Biochemist: We start with an antibody Fv intended for a Pseudomonas immunity protein.

The target is: MNHIKDIIINESIADVLTALAPISSQPRIDRLYTSYRFEALGTGELWNTYEKLIIDGVLARDERGRATKGPNWKEPDFITQEKYSLTEE

The starting design is: VH: EVQLVESGGGLVQPGGSLRLSCAASGFSPRNYYVHWVRQAPGKGLEWVGWIRTGSGSTDYADSVKGRFTISADTSKNTAYLQMNSLRAEDTAVYYCARQGAGRSGFLYWGQGTLVTVSS VL: DIQMTQSPSSLSASVGDRVTITCRASQDIDNDLAWYQQKPGKAPKLLIYSASSLQSGVPSRFSGSGSGTDFTLTISSLQPEDFATYYCQQNFNYPGTFGQGTKVEIK

Co-folded model of the target and the binder:
Amino acid sequence: MNHIKDIIINESIADVLTALAPISSQPRIDRLYTSYRFEALGTGELWNTYEKLIIDGVLARDERGRATKGPNWKEPDFITQEKYSLTEE
Amino acid sequence: EVQLVESGGGLVQPGGSLRLSCAASGFSPRNYYVHWVRQAPGKGLEWVGWIRTGSGSTDYADSVKGRFTISADTSKNTAYLQMNSLRAEDTAVYYCARQGAGRSGFLYWGQGTLVTVSS
Amino acid sequence: DIQMTQSPSSLSASVGDRVTITCRASQDIDNDLAWYQQKPGKAPKLLIYSASSLQSGVPSRFSGSGSGTDFTLTISSLQPEDFATYYCQQNFNYPGTFGQGTKVEIK
Repeated sequence: MNHIKDIIINESIADVLTALAPISSQPRIDRLYTSYRFEALGTGELWNTYEKLIIDGVLARDERGRATKGPNWKEPDFITQEKYSLTEE
Repeated sequence: EVQLVESGGGLVQPGGSLRLSCAASGFSPRNYYVHWVRQAPGKGLEWVGWIRTGSGSTDYADSVKGRFTISADTSKNTAYLQMNSLRAEDTAVYYCARQGAGRSGFLYWGQGTLVTVSS
Repeated sequence: DIQMTQSPSSLSASVGDRVTITCRASQDIDNDLAWYQQKPGKAPKLLIYSASSLQSGVPSRFSGSGSGTDFTLTISSLQPEDFATYYCQQNFNYPGTFGQGTKVEIK
């Protein structure tokens, strides 16, 4: 079972972006939030948080503008604590 | 039902300016992006840019960057495309389009408005 | 930017024919591909989203397949109203780029 809906709803935007931005695309992340937590996109909080993570070195950009792990990147607690089931992907 | 209506097209001289409007009605929940797509006569579709109406963030195709500006008035459920320094190659039908919630692709399109740039 | 290449650029077919149009992305776009139909003087109409999901109200003779870089739109039995130009579009990264189009003409 895919727990992505629960992750979007329950975890902070910063933690979700830290986990997903290096392995997914901005339009895909947009669609997850429009599906499950639209106000984060509609208020601009989603992309404001993304830019803060870049500034803080948690995320970085490659030469094409895609998100990568930054020098201060650390796996979010919901992953390291295995908060979601083994079928989480 | 969601409807999009473009307006403001017409004939303009090179170097001129024009502002297009995209009025929405029957607003689709959970979809805040407005995209502009153009089609030159006899040619394919070309993405022009988008605005996220909630934040006001924008992005543009390289071909129009610096000349075109997208804005929105959320109280009027309307987006705008301000076109400056127009060139003959900007001649096209201009569409506004919106995604369906959670879906890839543009589910909603207006009828288009023609912009002709010629001497 | 991700380039989308459609093939063929045009084709001629008869009513009842099976028609296949391909679209190739310059990089892996997972399944973030849409197909549109456009008739002269009209706006494009969404047929398929997420590579294979049929949009509501679209006839079941339309189907999409593929993932990664290679995608296919199939019309199982061409009808008179299907003579149009078809476009693919990737929605994996901004800007969401279109293929150059495929014109389907009556033979």

Numbering runs sequentially along each chain. How does the antibody sit?

Structural biologist: It has no reliable placement on the target. All structures and outcomes here are predicted, not measured.

Biochemist: Does light-chain Tyr94Arg cost us anything in binding?

Structural biologist: The tyrosine has no assignable partners, and predicted binding holds without it. The arginine mutant is also unsettled, so the starting design remains the incumbent, our best so far.

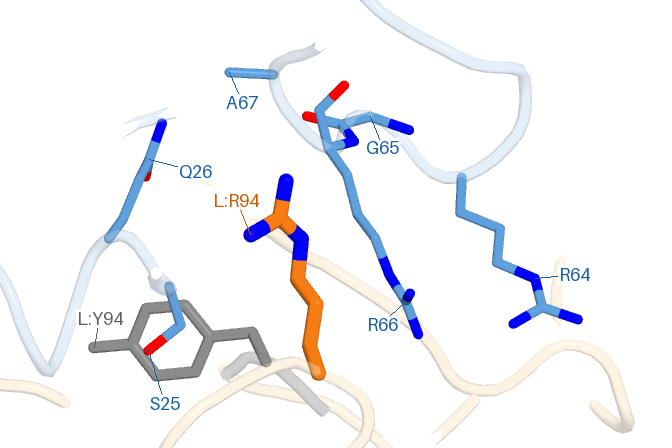
Light-chain Tyr94Arg near target Ser25, Gln26 and Arg66, with the old binder overlaid on the new pose (old side chain gray, new orange, target blue). In every panel, a dashed line is a polar contact in that particular model; the description keeps to bonds found in a majority of the models.

Biochemist: Assess whether heavy-chain Tyr32Leu with Arg52Leu damages binding.

Structural biologist: Neither original residue has dependable contacts. Modelled binding is stable, but the placement stays uncertain and we keep neither replacement.

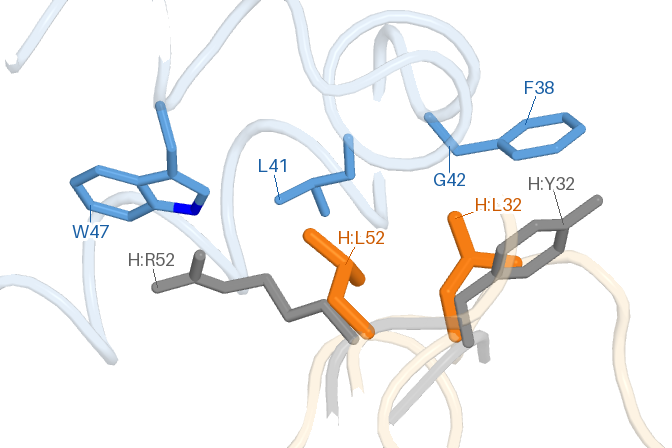
Heavy-chain Tyr32Leu and Arg52Leu with target Phe38, Leu41, Gly42 and Trp47.

Biochemist: How does heavy-chain Arg52Leu alone compare with the incumbent?

Structural biologist: It probably underperforms. With no trustworthy pose before or after, contacts cannot explain why.

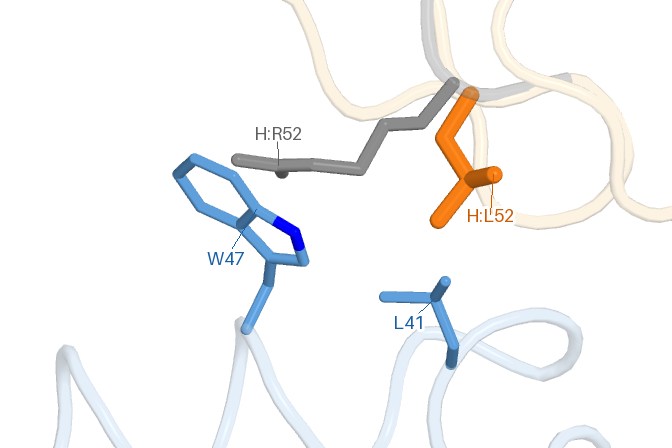
Heavy-chain Arg52Leu with target Leu41 and Trp47.

Biochemist: Heavy-chain Gln99 has no defined partner either. Does Gln99Glu cost us anything?

Structural biologist: No, predicted binding gains greatly, and this becomes the incumbent. The antibody now has a clear pose, with the glutamate forming a salt bridge to target Arg31. Glutamate is about the size of glutamine, so its negative charge likely supplies the anchor.

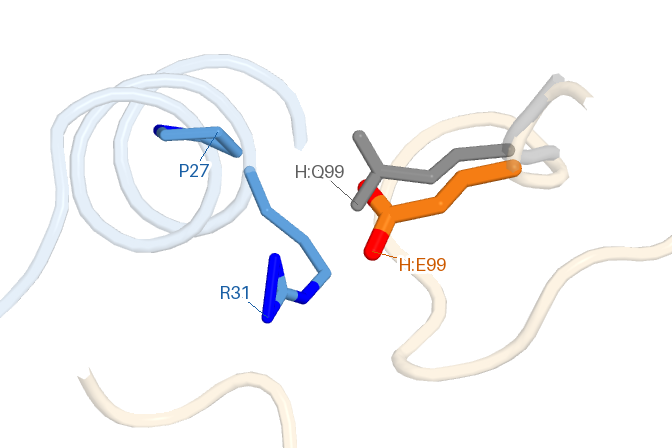
Heavy-chain Gln99Glu with target Pro27 and Arg31, the old binder overlaid on the new pose.

Biochemist: Heavy-chain Tyr33 lies against target Gln26, Pro27 and Asp30, hydrogen-bonding to the Gln26 backbone and Asp30. Heavy-chain Arg52 pairs with that same aspartate. Do Tyr33Lys and Arg52Asn together do damage?

Structural biologist: They do; computed binding suffers. The lysine takes over the salt bridge, and the asparagine bonds to target Leu41's backbone. The pose shifts, adding contacts with target Gly42 and Arg28 but parting heavy-chain Trp50 from target Gln26 and Pro27, and heavy-chain Asp59 from target Arg66. That seems a poor trade.

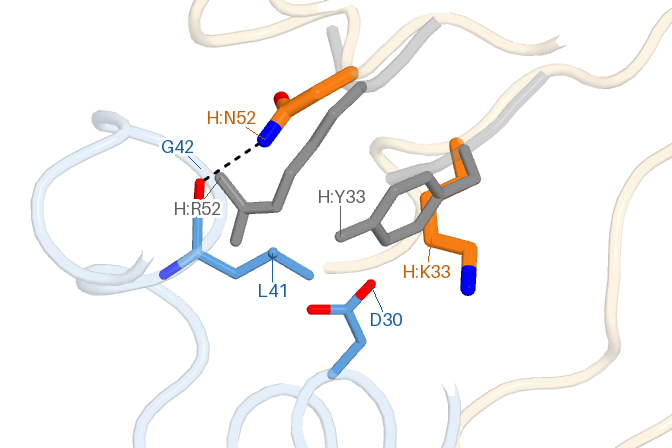
Heavy-chain Tyr33Lys and Arg52Asn with target Asp30, Leu41 and Gly42, the old binder overlaid on the new pose.

Biochemist: Light-chain Asp30 forms a salt bridge with target Arg28. Evaluate Asp30Tyr against the incumbent.

Structural biologist: It probably outperforms it, and we carry it forward. The tyrosine only grazes target Arg28, so contacts don't explain the gain. Perhaps the bridge is dispensable because light-chain Asp32 also pairs with that arginine.

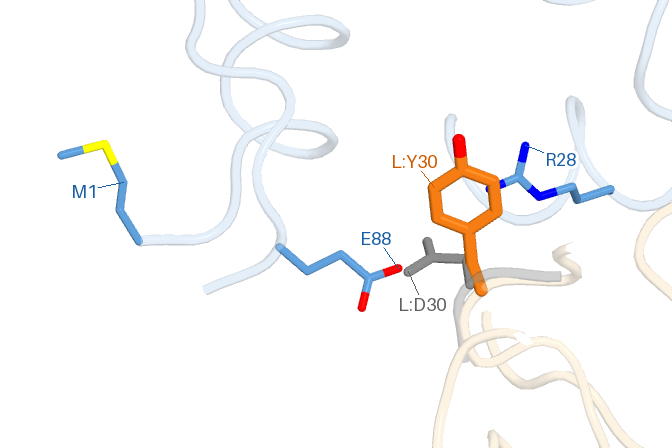
Light-chain Asp30Tyr with target Met1, Arg28 and Glu88.

Biochemist: Heavy-chain Arg52 bridges to target Asp30, while heavy-chain Ser57 brushes target Gln26. Is there a cost to Arg52Tyr with Ser57Arg?

Structural biologist: Yes, predicted binding falls. The tyrosine rests on target Trp47, and the new arginine bonds to target Gln26 and the Gly65 backbone but approaches target Arg61. Charge repulsion, the missing salt bridge or both could be responsible.

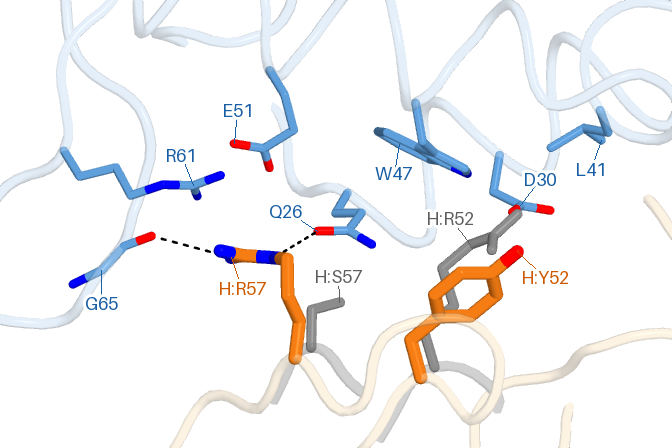
Heavy-chain Arg52Tyr and Ser57Arg with target Gln26, Asp30, Trp47 and Arg61.

Biochemist: Light-chain Tyr94 contacts target Ser25, Arg66 and the Gln26 backbone; heavy-chain Tyr33 holds target Gln26, Pro27 and Asp30. Assess whether heavy-chain Tyr33Glu with light-chain Tyr94Ser hurts.

Structural biologist: It does; modelled binding suffers badly, and no reliable pose remains. Removing both rings and putting an acid near target Asp30 may each contribute.

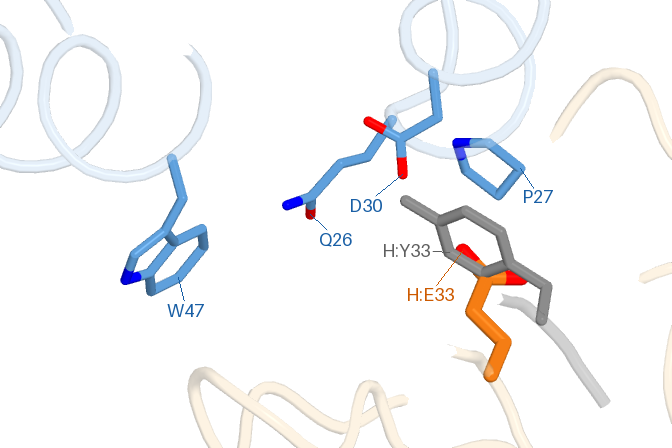
Heavy-chain Tyr33Glu with target Gln26, Pro27, Asp30 and Trp47.

Biochemist: How does replacing only that heavy-chain tyrosine, as Tyr33Leu, compare?

Structural biologist: It probably falls far below the incumbent. Leucine scarcely reaches target Asp30 and loses the tyrosine's packing and hydrogen bonds. Hydrophobicity alone apparently cannot substitute for a ring bearing a hydroxyl.

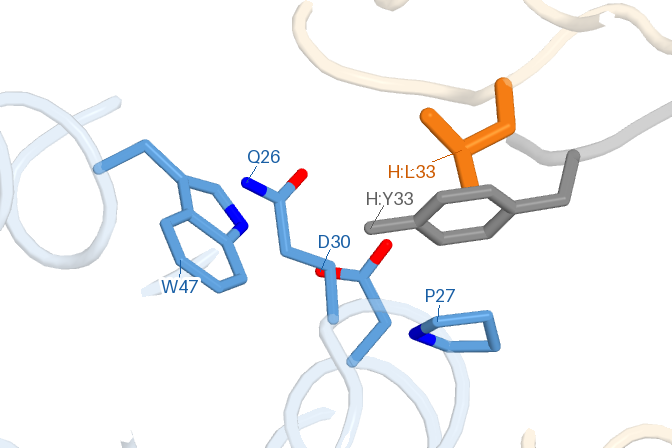
Heavy-chain Tyr33Leu with target Gln26, Pro27, Asp30 and Trp47.

Biochemist: Heavy-chain Glu99 pairs with target Arg31, and light-chain Asp32 with target Arg28 and Arg31. Does heavy-chain Glu99Gln plus light-chain Asp32Tyr cost us binding?

Structural biologist: Yes, the predicted loss is large, and the pose becomes uncertain. Leaving those arginines without their acidic partners is the likely cause, though we can't apportion it between the replacements.

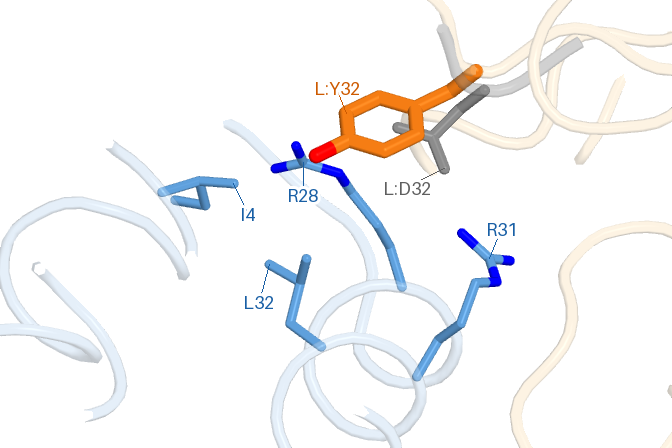
Light-chain Asp32Tyr with target Arg28 and Arg31, the mutant overlaid on the earlier pose.

Biochemist: Heavy-chain Ser55 has no lasting contact, and light-chain Asn91 bonds through its backbone to target Arg31. Is combining Ser55Ile and Asn91Leu damaging?

Structural biologist: It isn't; computed binding improves, giving a new incumbent. The isoleucine settles against target Trp47, and the leucine keeps the backbone bond. Heavy-chain Arg30, Tyr32 and Ser104 gain contacts with target Thr34, Leu41 and Arg31, respectively. Covering the tryptophan's hydrophobic surface plausibly helps, but neither replacement is tested alone.

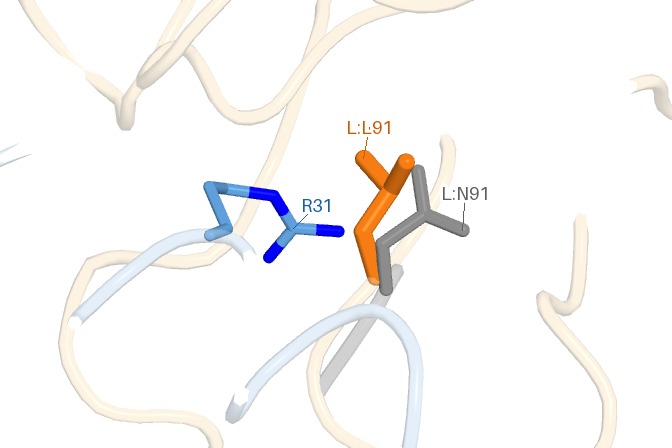
Light-chain Asn91Leu with target Arg31.

Biochemist: Heavy-chain Tyr32 now leans on target Leu41. Evaluate Tyr32Asp.

Structural biologist: It probably underperforms the incumbent. Aspartate finds no steady partner, and heavy-chain Arg30 loses its bond to target Thr34. A short, charged side chain seems ill suited to this hydrophobic patch.

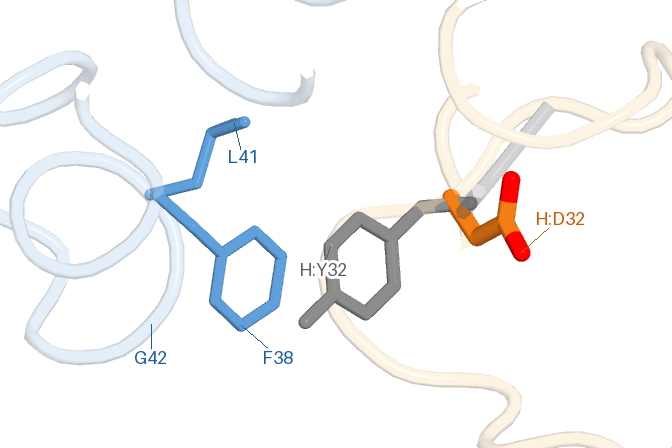
Heavy-chain Tyr32Asp with target Phe38, Leu41 and Gly42.

Biochemist: Heavy-chain Ser57 now hydrogen-bonds to target Gln26. Does Ser57Phe cost anything?

Structural biologist: Yes, binding is expected to weaken. The ring meets target Gln26, Trp47 and Arg61, but the hydrogen bond goes, and heavy-chain Trp50 loses its contact with that glutamine. Extra bulk may disturb the neighbouring fit.

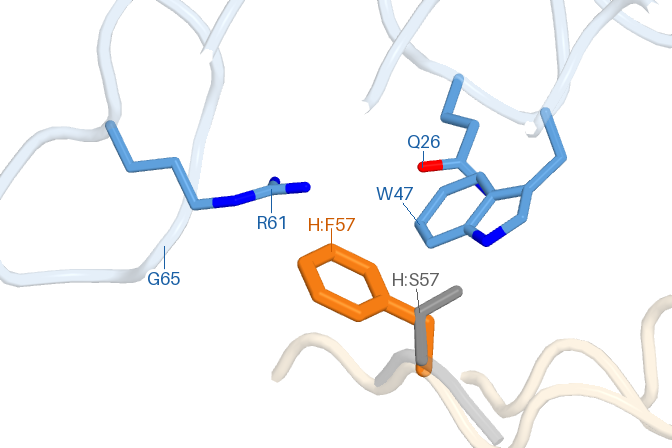
Heavy-chain Ser57Phe with target Gln26, Trp47 and Arg61.

Biochemist: Heavy-chain Tyr33 still holds target Gln26, Pro27 and Asp30, and heavy-chain Gly102's backbone bonds to target Ser35. Assess whether Tyr33Met with Gly102Ser harms binding.

Structural biologist: It does, severely, in the prediction, and the antibody can no longer be placed confidently. Losing the tyrosine could suffice, as the leucine mutant suggests, though serine might also restrict the loop's shape.

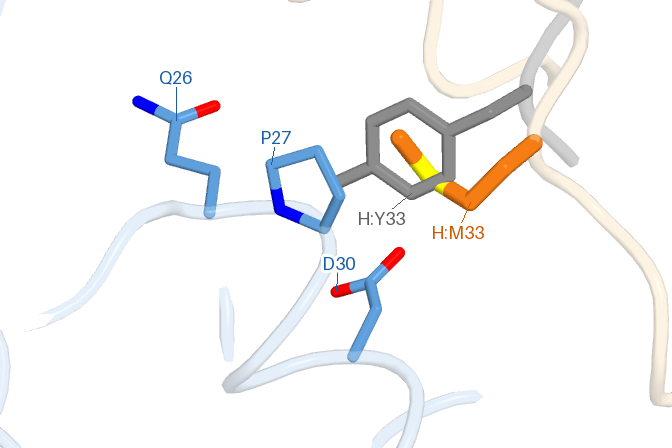
Heavy-chain Tyr33Met with target Gln26, Pro27 and Asp30.

Biochemist: Light-chain Asn31 just brushes target Met1. How does Asn31Tyr compare?

Structural biologist: It probably matches the incumbent, which stays. The ring skims target Met1, Ile4, Leu32 and Tyr36, and light-chain Tyr30 gains packing against target Ile4. These peripheral contacts seem to add little.

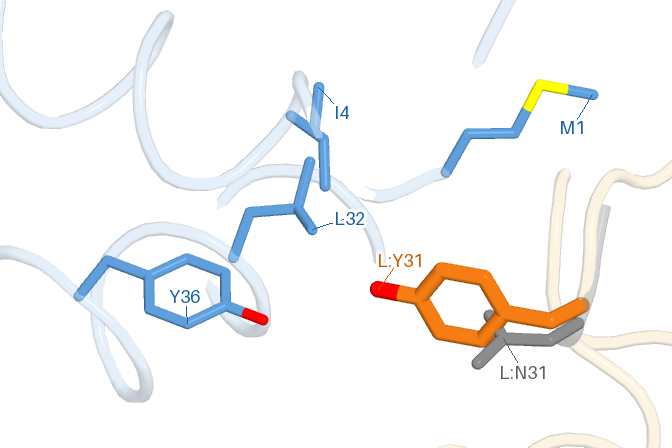
Light-chain Asn31Tyr with target Met1, Ile4, Leu32 and Tyr36.

Biochemist: Light-chain Asn93 sits against target Ser24 and bonds to the backbone of target Ile23 and Ser25. Do we pay for Asn93Tyr?

Structural biologist: Yes, predicted binding drops sharply. Tyrosine merely grazes target Ile23, and packing on target Ser24 and Arg31 is lost elsewhere too. The compact amide likely matches this loop's backbone as a bulky ring cannot.

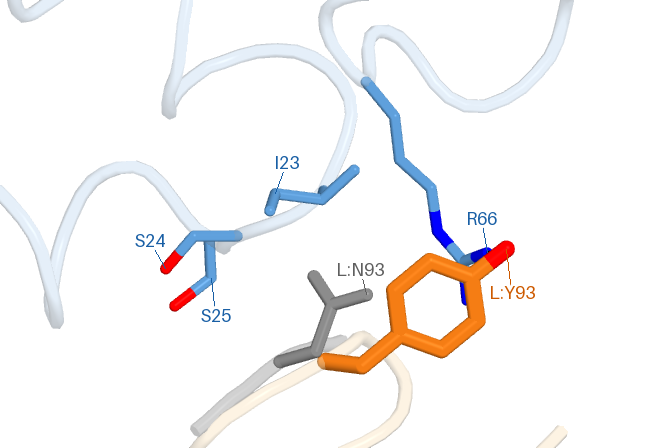
Light-chain Asn93Tyr with target Ile23, Ser24 and Ser25.

Biochemist: Heavy-chain Arg103 makes only glancing contact with target Arg31. Does Arg103Asp damage binding?

Structural biologist: It does; modelled binding suffers greatly, and the pose is no longer dependable. An acid near arginine might look attractive, and so faint an original contact doesn't explain the result.

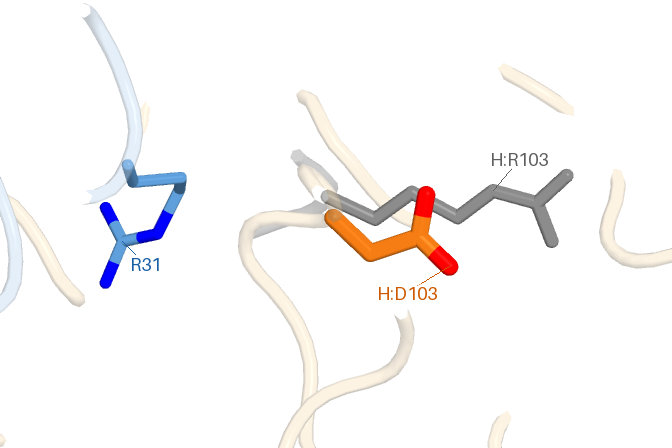
Heavy-chain Arg103Asp with target Arg31, the mutant overlaid on the earlier pose.

Biochemist: Light-chain Leu91 bonds through its backbone to target Arg31. Evaluate Leu91His.

Structural biologist: It probably underperforms the incumbent. Histidine lightly touches target Ser25, Arg28 and Arg31, but the backbone bond disappears, as do hydrogen bonds from heavy-chain Ser104 and Arg30. It may unsettle the arrangement around target Arg31.

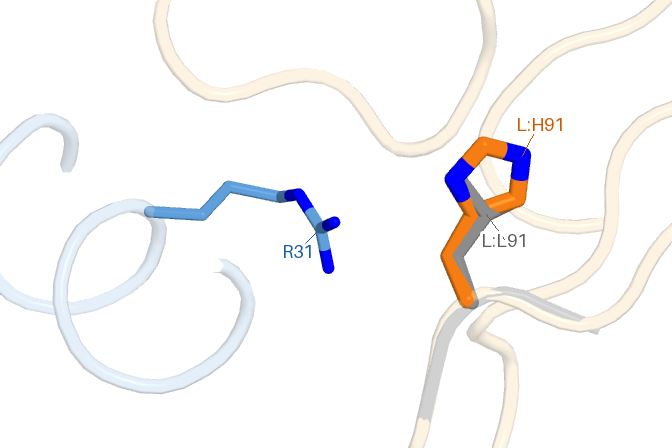
Light-chain Leu91His with target Arg31.

Biochemist: Which design comes out best overall?

Structural biologist: The one carrying heavy-chain Gln99Glu and Ser55Ile with light-chain Asp30Tyr and Asn91Leu. It is predicted to bind far better than the start, with a confidently modelled interface.

Its sequence is: VH: EVQLVESGGGLVQPGGSLRLSCAASGFSPRNYYVHWVRQAPGKGLEWVGWIRTGIGSTDYADSVKGRFTISADTSKNTAYLQMNSLRAEDTAVYYCAREGAGRSGFLYWGQGTLVTVSS VL: DIQMTQSPSSLSASVGDRVTITCRASQDIYNDLAWYQQKPGKAPKLLIYSASSLQSGVPSRFSGSGSGTDFTLTISSLQPEDFATYYCQQLFNYPGTFGQGTKVEIK

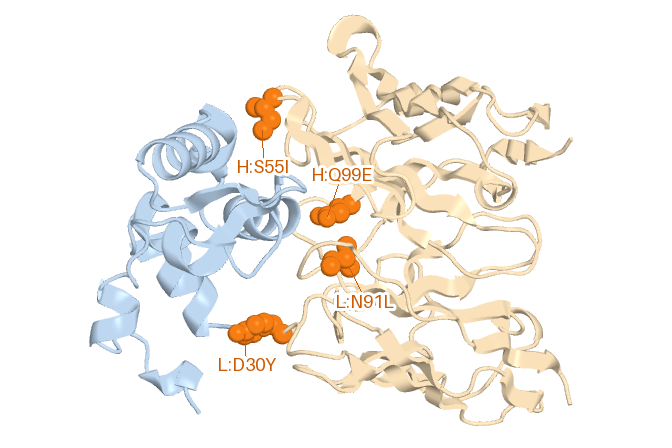
The whole final complex, with the target pale blue, the binder pale orange and side chains that differ from the start as orange spheres.

Biochemist: So what does this target want from a binder?

Structural biologist: The predictions favor complementary charges: acids at heavy-chain 99 and light-chain 32 for the target's Arg28 and Arg31 patch, and arginine at heavy-chain 52 for target Asp30. Heavy-chain Asp59 and Asp62 add bridges to target Arg66 and Arg64.

They also favor tyrosine at heavy-chain 33, joining heavy-chain Trp50 over target Gln26 and Pro27. Along the target's Ile23 to Ser25 loop, they prefer a small amide at light-chain 93, flanked by aromatics. Heavy-chain Tyr32 and Ile55 cover target Leu41 and Trp47, though the isoleucine's benefit is seen only alongside light-chain Leu91.

They argue against bulk at heavy-chain 57 or light-chain 93, histidine at light-chain 91, and aspartate at heavy-chain 32 or 103. Extra contacts seem a poor bargain when they displace the hydrogen bonds around target Gln26 and Arg31.